# Side-chain substitutions in a minibinder against a DUF1338 protein

The target was a DUF1338 domain-containing protein from Halomonadaceae.

Target sequence: MDIQQFFSALWDDYVAMTPQAQQIQDAFVADGETIVNDHVAFRTFDRGPITLSALEPHLLALGYTRFAPYDFAEKKLRAFGYLPPSPDMPRVFLSELKCHELSERAQSIIDGLVSQISPDAATQPSVLWSGRLWDAPTFEQYQRLMEESEYAAWLSIIGLRAITSPSASMHLPVMTRSTRC

Starting minibinder: QEFRDFFSELVTPKEARLYYLSYAIVELILGISELREIFGDEAKDEVEKYTKRLKKAIEAYEKLRQ

This is the structural model for those sequences.
Amino acid sequence: MDIQQFFSALWDDYVAMTPQAQQIQDAFVADGETIVNDHVAFRTFDRGPITLSALEPHLLALGYTRFAPYDFAEKKLRAFGYLPPSPDMPRVFLSELKCHELSERAQSIIDGLVSQISPDAATQPSVLWSGRLWDAPTFEQYQRLMEESEYAAWLSIIGLRAITSPSASMHLPVMTRSTRC
Amino acid sequence: QEFRDFFSELVTPKEARLYYLSYAIVELILGISELREIFGDEAKDEVEKYTKRLKKAIEAYEKLRQ
Repeated sequence: MDIQQFFSALWDDYVAMTPQAQQIQDAFVADGETIVNDHVAFRTFDRGPITLSALEPHLLALGYTRFAPYDFAEKKLRAFGYLPPSPDMPRVFLSELKCHELSERAQSIIDGLVSQISPDAATQPSVLWSGRLWDAPTFEQYQRLMEESEYAAWLSIIGLRAITSPSASMHLPVMTRSTRC
Repeated sequence: QEFRDFFSELVTPKEARLYYLSYAIVELILGISELREIFGDEAKDEVEKYTKRLKKAIEAYEKLRQ
């Protein structure tokens, strides 16, 4: 899968799975504005088969270069930024939760989620828009995660999805993406 | 929040705030949708809380980019 095919597929899934985000972005376009998406973010856990190190190879195979490390100690996150092979492609941010920094109860909930993921889930780049690869947590489990990490709680219900700027509705495949609108 | 530093290193301060706000808006939409679909009425207070935060983020975005 080349980078143009990758973003075309990612964008198609994003539009299909997040119609409310599409509606807000359409409202911005209806105001006569051109919106260009220069950034895409992905979130994961540092446990199970979809860790940052398991996902990063897909970005590298597309020609991305690791730009800079980030450590967000207060939020218990590790991340890297990635620069595209050409300047007209989006920059990527990939972060993971440092699960061991949460309580044993929170870690047990997360382990219960990631243990449901197939060991080969990260073999295809399409894993990056796979959504929730585990059964939804109970509301009590969600609340226990939220007490310690909003990142963990939201990841537990959203799963692996691209999070883009409001310009994502105008983020066409690389061949049709326009930065001159 | 955690992505603010990433954006601020790559663009102007105004652009960084706009990208941060747009990222937050998308994340809130996704989270509210999942809270409703998965938990229904159990998450009523959570949905209300994040809906208010979403409204504030949209207002802030619109003001800043004007």

Every structure and every change in binding described here was predicted by computation, and none was measured.

## Helix 2 and its neighbors

Trial 1 made the binder substitutions E27→M, L35→F and E42→N. In helix 2, E27 had formed a salt bridge with target R43 and touched W154 and I163, while L35 lay against target Y142 and I157. E42, in helix 3, touched target F139. The variant ranked far lower than the starting design, which remained the incumbent, or best design so far. M27 added contact with target I158 and F35 with target W154, but the salt bridge vanished. Extra nonpolar packing may have been poor compensation for that charge pair.

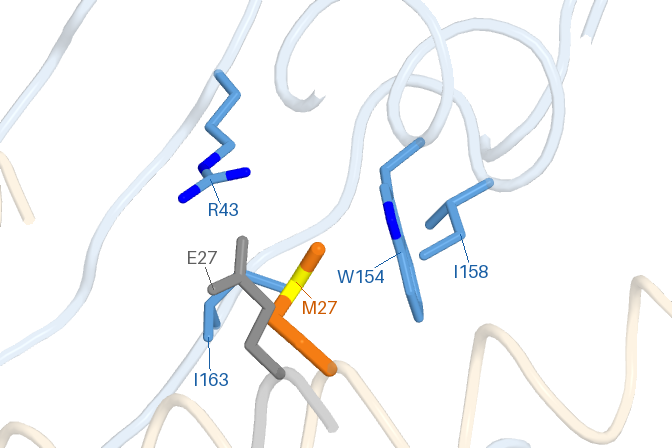
Binder E27→M beside target R43, W154, I158 and I163, with the old side chain gray, the new one orange and target residues blue. Each close-up shows one of several predicted models, with close polar atoms joined by dashes; some don't hold up in repeat predictions, and the text doesn't count them.

Trial 2 replaced three binder glutamates through E34→I, E42→F and E46→L. E34 had paired with target R132 and touched I157 and I158. The other two met target F139, with E46 also reaching target Y142. Binding was predicted to diminish sharply. I34 traded its salt bridge for contact with target M17, while F42 and L46 kept the old partners. Binder E27 and L28 also lost touch with target W154, so disturbed packing along helix 2 may have contributed.

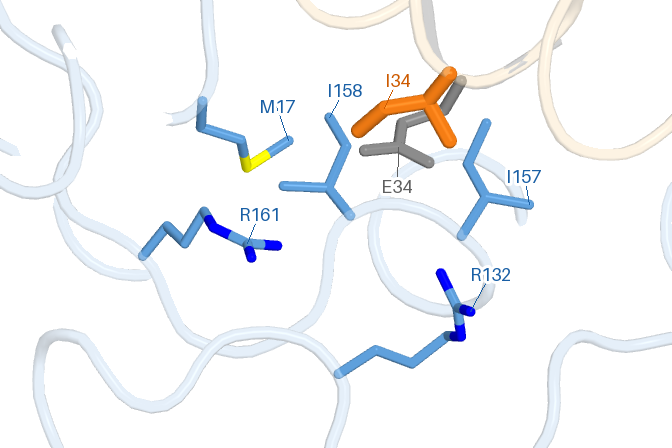
Binder E34→I among target M17, R132, I157, I158 and R161.

Trial 3 combined E27→Y, F39→V and R65→Q. Binder E27 and R65 had formed salt bridges with target R43 and E33, respectively, and F39 sat among target P137, T138, F139, Y142 and I157. This design ranked far below the incumbent. No reliable bound arrangement emerged, leaving no new contacts to interpret. Removing both charge pairs and a well-packed ring was plausibly too much at once.

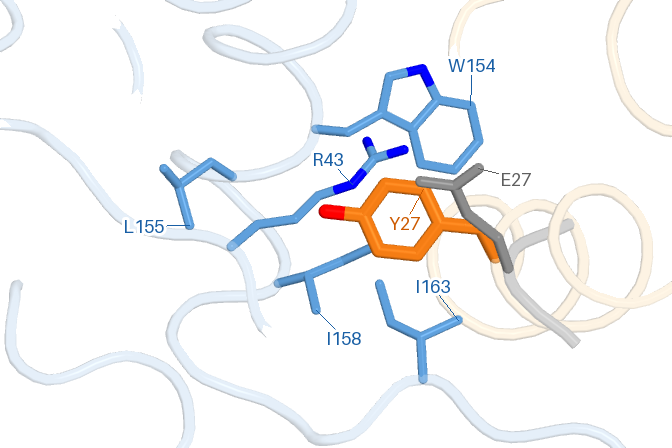
Binder E27→Y with target R43, W154, L155, I158 and I163.

## The phenylalanines of helices 1 and 2

In trial 4, the substitutions were F6→M, L10→W and F39→L. In helix 1, F6 had rested against target H39, Y70, G81 and F93, and L10 against target F67 and R91. F39 occupied the patch between target P137 and I157. The combination was predicted to diminish binding greatly. M6 touched only target F72 and F93, while W10 spread to target G81 and F93 and hydrogen-bonded to Y70. L39 fell short of target P137 and I157. Either the rearranged helix 1 packing or the underfilled patch could have been responsible.

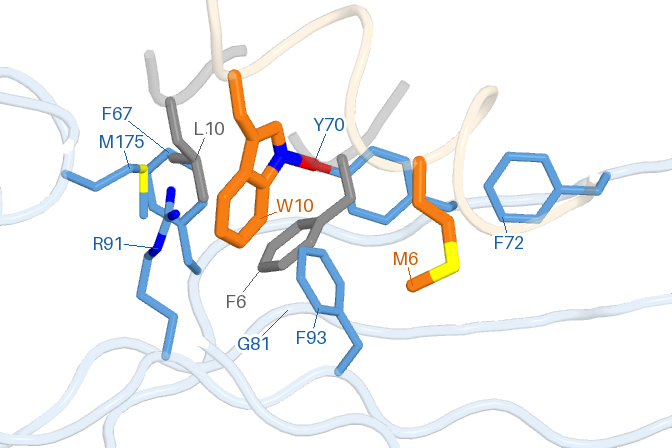
Binder L10→W and F6→M near target F67, Y70, F72, G81, R91 and F93.

Trial 5 made F39→A alone, at the ring that contacted target P137, T138, F139, Y142 and I157. It ranked far lower than the incumbent. Alanine reached only target F139, and the binder shifted on the target. With no other substitution involved, the loss traced to position 39, where a large aromatic side chain probably anchored the end of helix 2 in a mostly nonpolar patch.

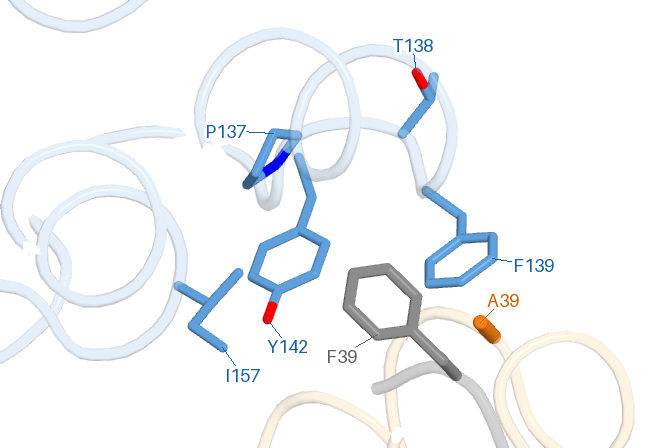
Binder F39→A with target P137, T138, F139, Y142 and I157.

Trial 6 brought together F6→I, I38→L and Y61→W. F6 had lain in the site lined by target H39, Y70, G81 and F93. I38 touched target A136 and I157, and Y61 touched target F28. Predicted binding was essentially unchanged, and the incumbent stayed. I6 packed against target Y70, F72 and F93, L38 added target R132, and W61 remained on target F28. Each replacement preserved a nonpolar surface, which may have sufficed at these sites.

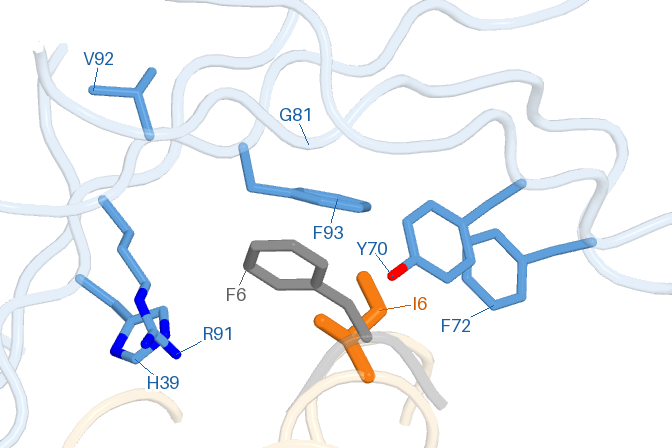
Binder F6→I amid target H39, Y70, F72, G81 and F93.

## Contacts around target D38, H39 and R43

Trial 7 introduced E2→T, F7→W and E34→P. E2 had paired with target R43 and touched F72 and L77, F7 leaned on target H39, and E34 paired with target R132. The design ranked about level with the incumbent and was not kept. Both salt bridges disappeared, although W7 stayed on target H39 and P34 on target I157 and I158. The binder shifted, bringing its Q1 against target A68 and Y70 and its F3 against target F72, perhaps in compensation. Loss of the E34 salt bridge therefore seemed unlikely to explain trial 2 by itself.

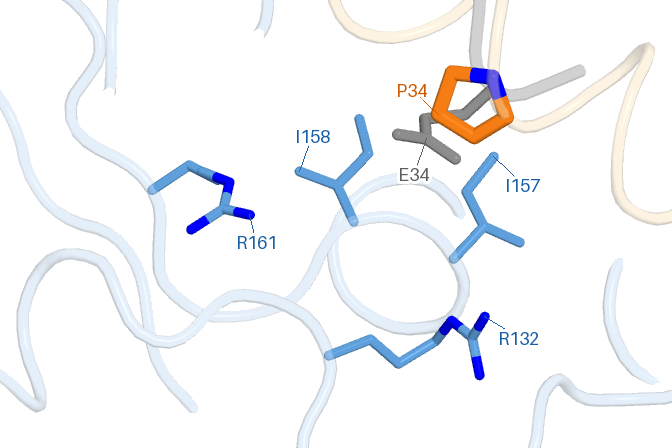
Binder E34→P beside target R132, I157, I158 and R161.

Trial 8 made a single substitution, V11→H, in the loop after helix 1, where valine had only grazed target R91. It was predicted to boost binding, and the variant became the incumbent. H11 packed against target H39 and hydrogen-bonded to both H39 and R91. Binder Y19 also gained a backbone hydrogen bond to target S165, and S22 bonded to the backbone of target P166. Histidine's longer reach and ring nitrogens probably engaged polar groups that valine could not.

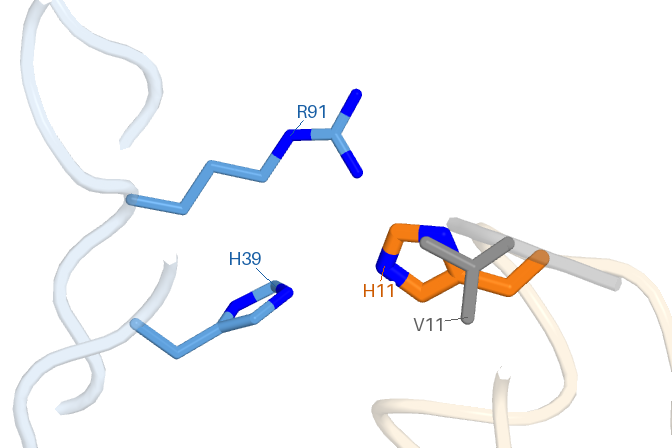
Binder V11→H with target H39 and R91.

With H11 carried forward, trial 9 added Y19→G, L35→F and I38→L. The Y19 side chain had hydrogen-bonded to target D38 and packed against D38, H39 and S167, while L35 and I38 both touched target I157. The result ranked lower. G19 kept only the backbone bond to target S165, whereas F35 gained target W154 and L38 retained the old partners. Losing the tyrosine was a likely cause, especially as glycine tends to destabilize helices, but F35 could not be excluded.

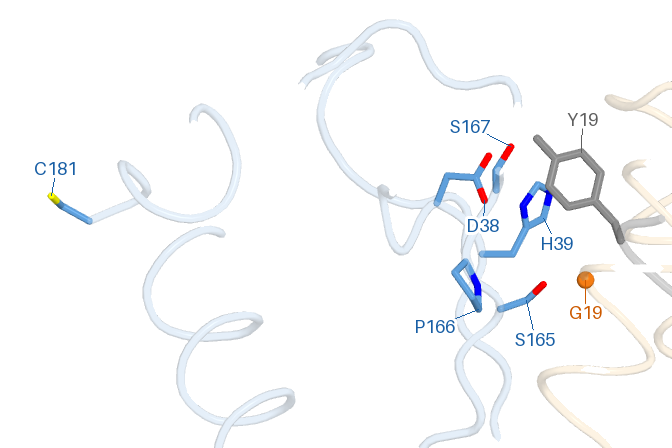
Binder Y19→G near target D38, H39, S165, P166 and S167.

Trial 10 altered helix 2 with Y19→H, E27→P and I29→K. Y19 had bonded to target D38, E27 paired with target R43, and I29 rested on target Q20 and I24. Together these were predicted to diminish binding severely. H19 still hydrogen-bonded to target D38, but P27 touched only target I163, and K29 only target Q20. In helix 1, E9 lost target Y70 and L10 lost target F67. Proline was a strong suspect, because it removed the salt bridge and fits poorly within a helix.

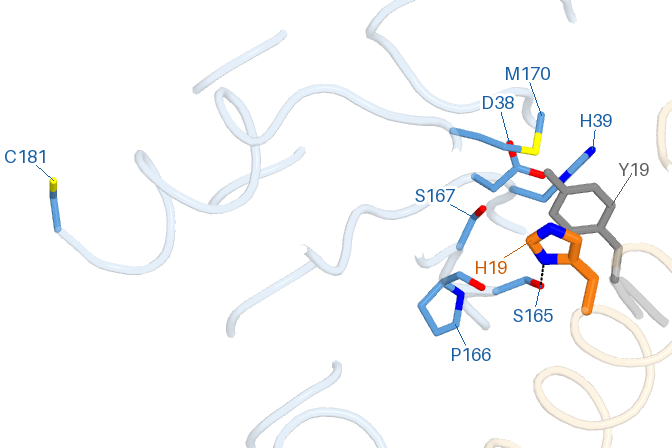
Binder Y19→H alongside target D38, H39, S165, P166 and S167.

## Aliphatic side chains along helix 2

Trial 11 isolated I38→L, at a residue that lay against target A136 and I157. The ranking hardly moved, so the incumbent kept isoleucine. Leucine held both contacts and also reached target R132. The two isomers appeared interchangeable here, suggesting that the decline in trial 9 came from the other substitutions.

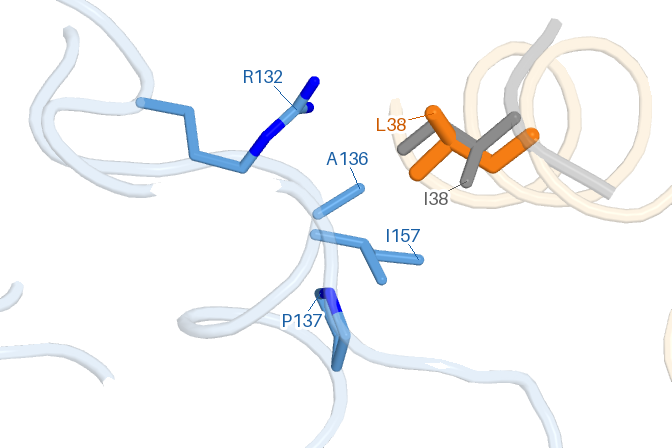
Binder I38→L among target R132, A136, P137 and I157.

Trial 12 comprised F6→H, L30→D and E62→A. In the incumbent, F6 touched target Y70 and F93, L30 touched target T18, and E62 in helix 3 had no lasting contact. The set was predicted to diminish binding. H6 nevertheless hydrogen-bonded to target Y70, and D30 bonded to target T18 and formed a salt bridge with R161, while A62 remained out of contact. The new bonds may not have repaid the cost of stripping water from polar groups at formerly nonpolar positions.

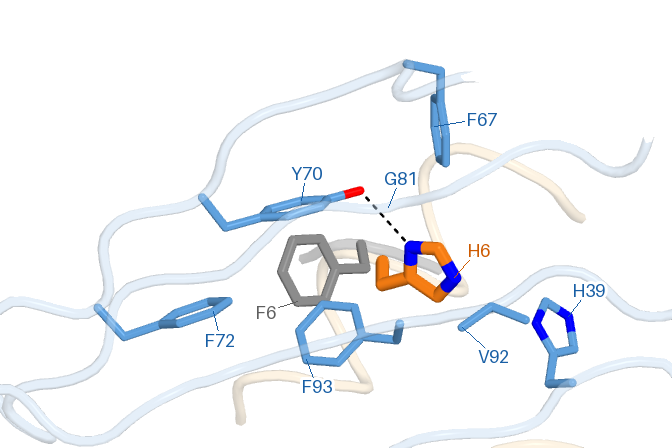
Binder F6→H with target H39, F67, Y70, F72 and F93.

In trial 13, V26→N replaced a valine nestled against target I24, I163 and P166. Predicted binding held roughly steady, and the substitution was not retained. N26 hydrogen-bonded to target Y14 and T164, including the latter's backbone. Here a polar group apparently found enough partners to balance the packing it gave up.

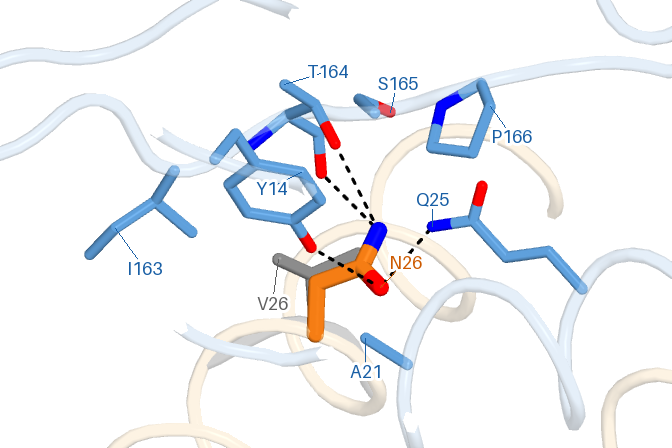
Binder V26→N near target Y14, I163, T164, S165 and P166.

## Helix 1 against the target's strands, with sites on the other helices

Trial 14 joined F3→M and E9→Q in helix 1 with E42→S in helix 3. F3 had touched target A41 and F93, E9 hydrogen-bonded to target Y70, and E42 lay against target F139. The design ranked higher and became the incumbent, carrying all three forward with H11. M3 and S42 kept the same partners, while Q9 preserved the hydrogen bond and packed against target F67. Removing negative charges beside aromatic surfaces may have helped, but the contacts did not clearly explain the gain or single out a substitution.

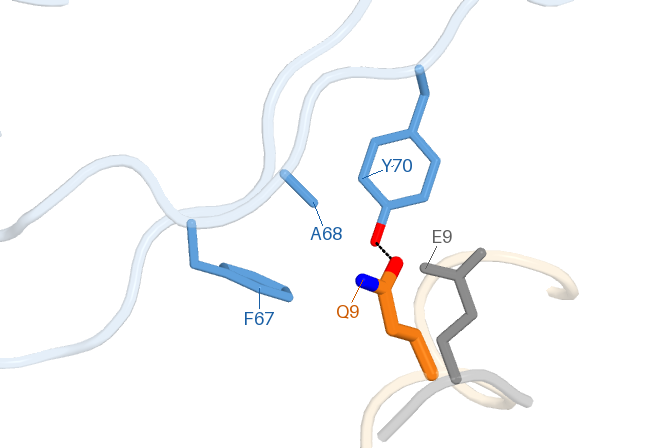
Binder E9→Q beside target F67, A68 and Y70.

Trial 15 applied M3→F, I25→M and S42→E, restoring two original residues. M3 had contacted target A41 and F93, I25 in helix 2 met target F28, and S42 met target F139. This variant ranked lower than the incumbent. F3 and E42 kept those partners, but M25 made no stable contact with the target. The cost could have come from that lost packing, from the reversions, or from both, so the source of the gain in trial 14 stayed unresolved.

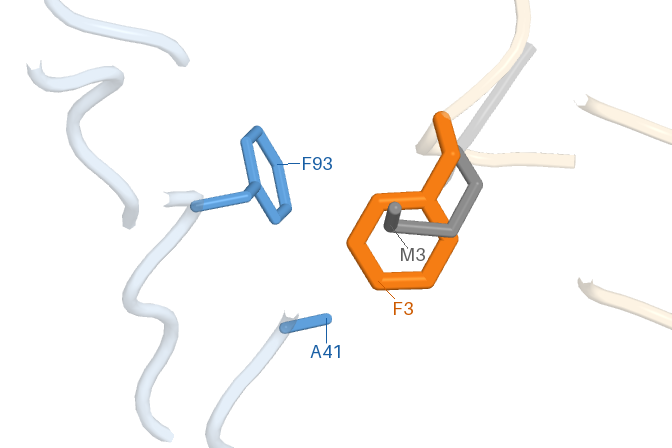
Binder M3→F with target A41 and F93.

Trial 16 consisted of F6→Y, E27→D and Y61→Q. F6 had been surrounded by target residues including H39, F67, Y70 and F93. E27 paired with target R43, and Y61 rested on target F28. There was no appreciable change in predicted binding, and the incumbent stood. Y6 hydrogen-bonded to target H39 but packed less widely, Q61 only brushed target F28, and binder E2 lost its salt bridge. D27 kept both the pairing with target R43 and the contact with W154, supporting the inference that an acidic group mattered at position 27.

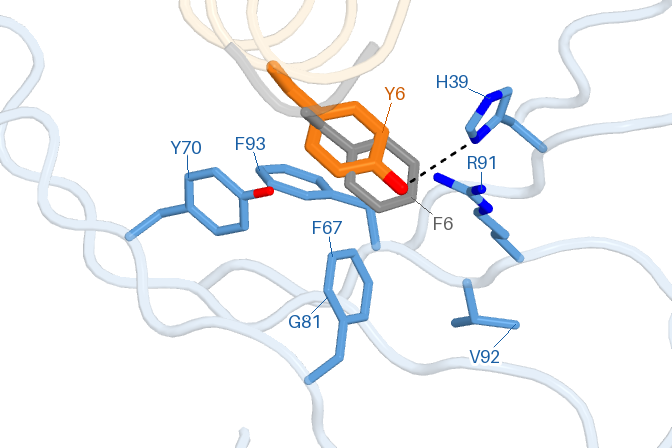
Binder F6→Y amid target H39, F67, Y70, G81, R91, V92 and F93.

## The surface between target T18 and R161

Trial 17 made L30→M in helix 2, where leucine had touched target T18. It ranked on a par with the incumbent and was not adopted. Methionine lay instead against target I158, R161 and I163, apparently exchanging one packing arrangement for another of similar value.

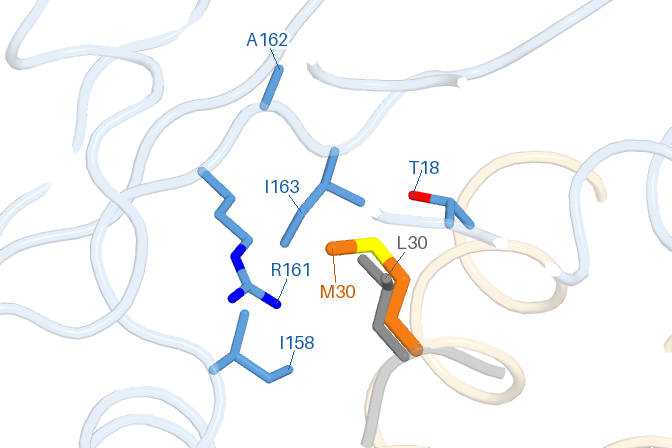
Binder L30→M among target T18, I158, R161, A162 and I163.

## The interface as a whole

The best design was that of trial 14, which carried F3→M, E9→Q, V11→H and E42→S and ranked higher than the start.

Final minibinder: QEMRDFFSQLHTPKEARLYYLSYAIVELILGISELREIFGDSAKDEVEKYTKRLKKAIEAYEKLRQ

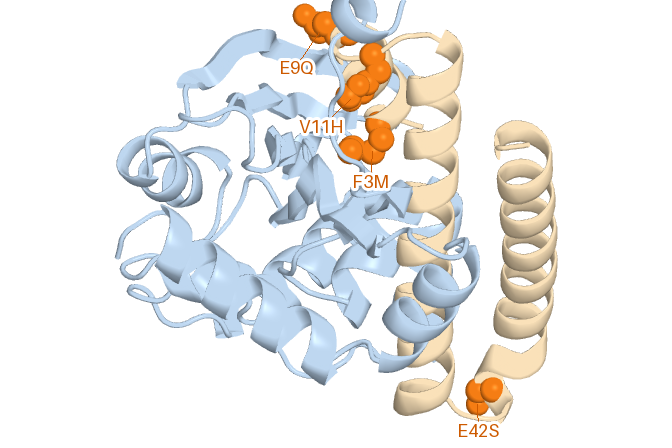
The final complex, with the target pale blue, the binder pale orange and side chains that differ from the start as orange spheres.

The predictions most directly favored phenylalanine at binder position 39, filling the patch around target P137, F139, Y142 and I157, and histidine at position 11, hydrogen-bonding to target H39. Combined substitutions also pointed to an acid at position 27 for target R43 and to a hydrogen-bonding ring at position 19 for target D38. Binder M3, Q9 and S42 were favored as a group.

Other binder positions allowed more latitude. Position 6 accommodated phenylalanine, isoleucine or tyrosine against target Y70 and F93, position 38 isoleucine or leucine, position 30 leucine or methionine, and position 26 valine or asparagine.

The predictions disfavored shrinking binder F39. Less certainly, since these substitutions came in groups, they also disfavored removing the charge at position 27, placing glycine at 19, and putting histidine at 6 together with aspartate at 30. Additional contacts alone were a poor guide, because several designs gained packing or hydrogen bonds and still ranked lower.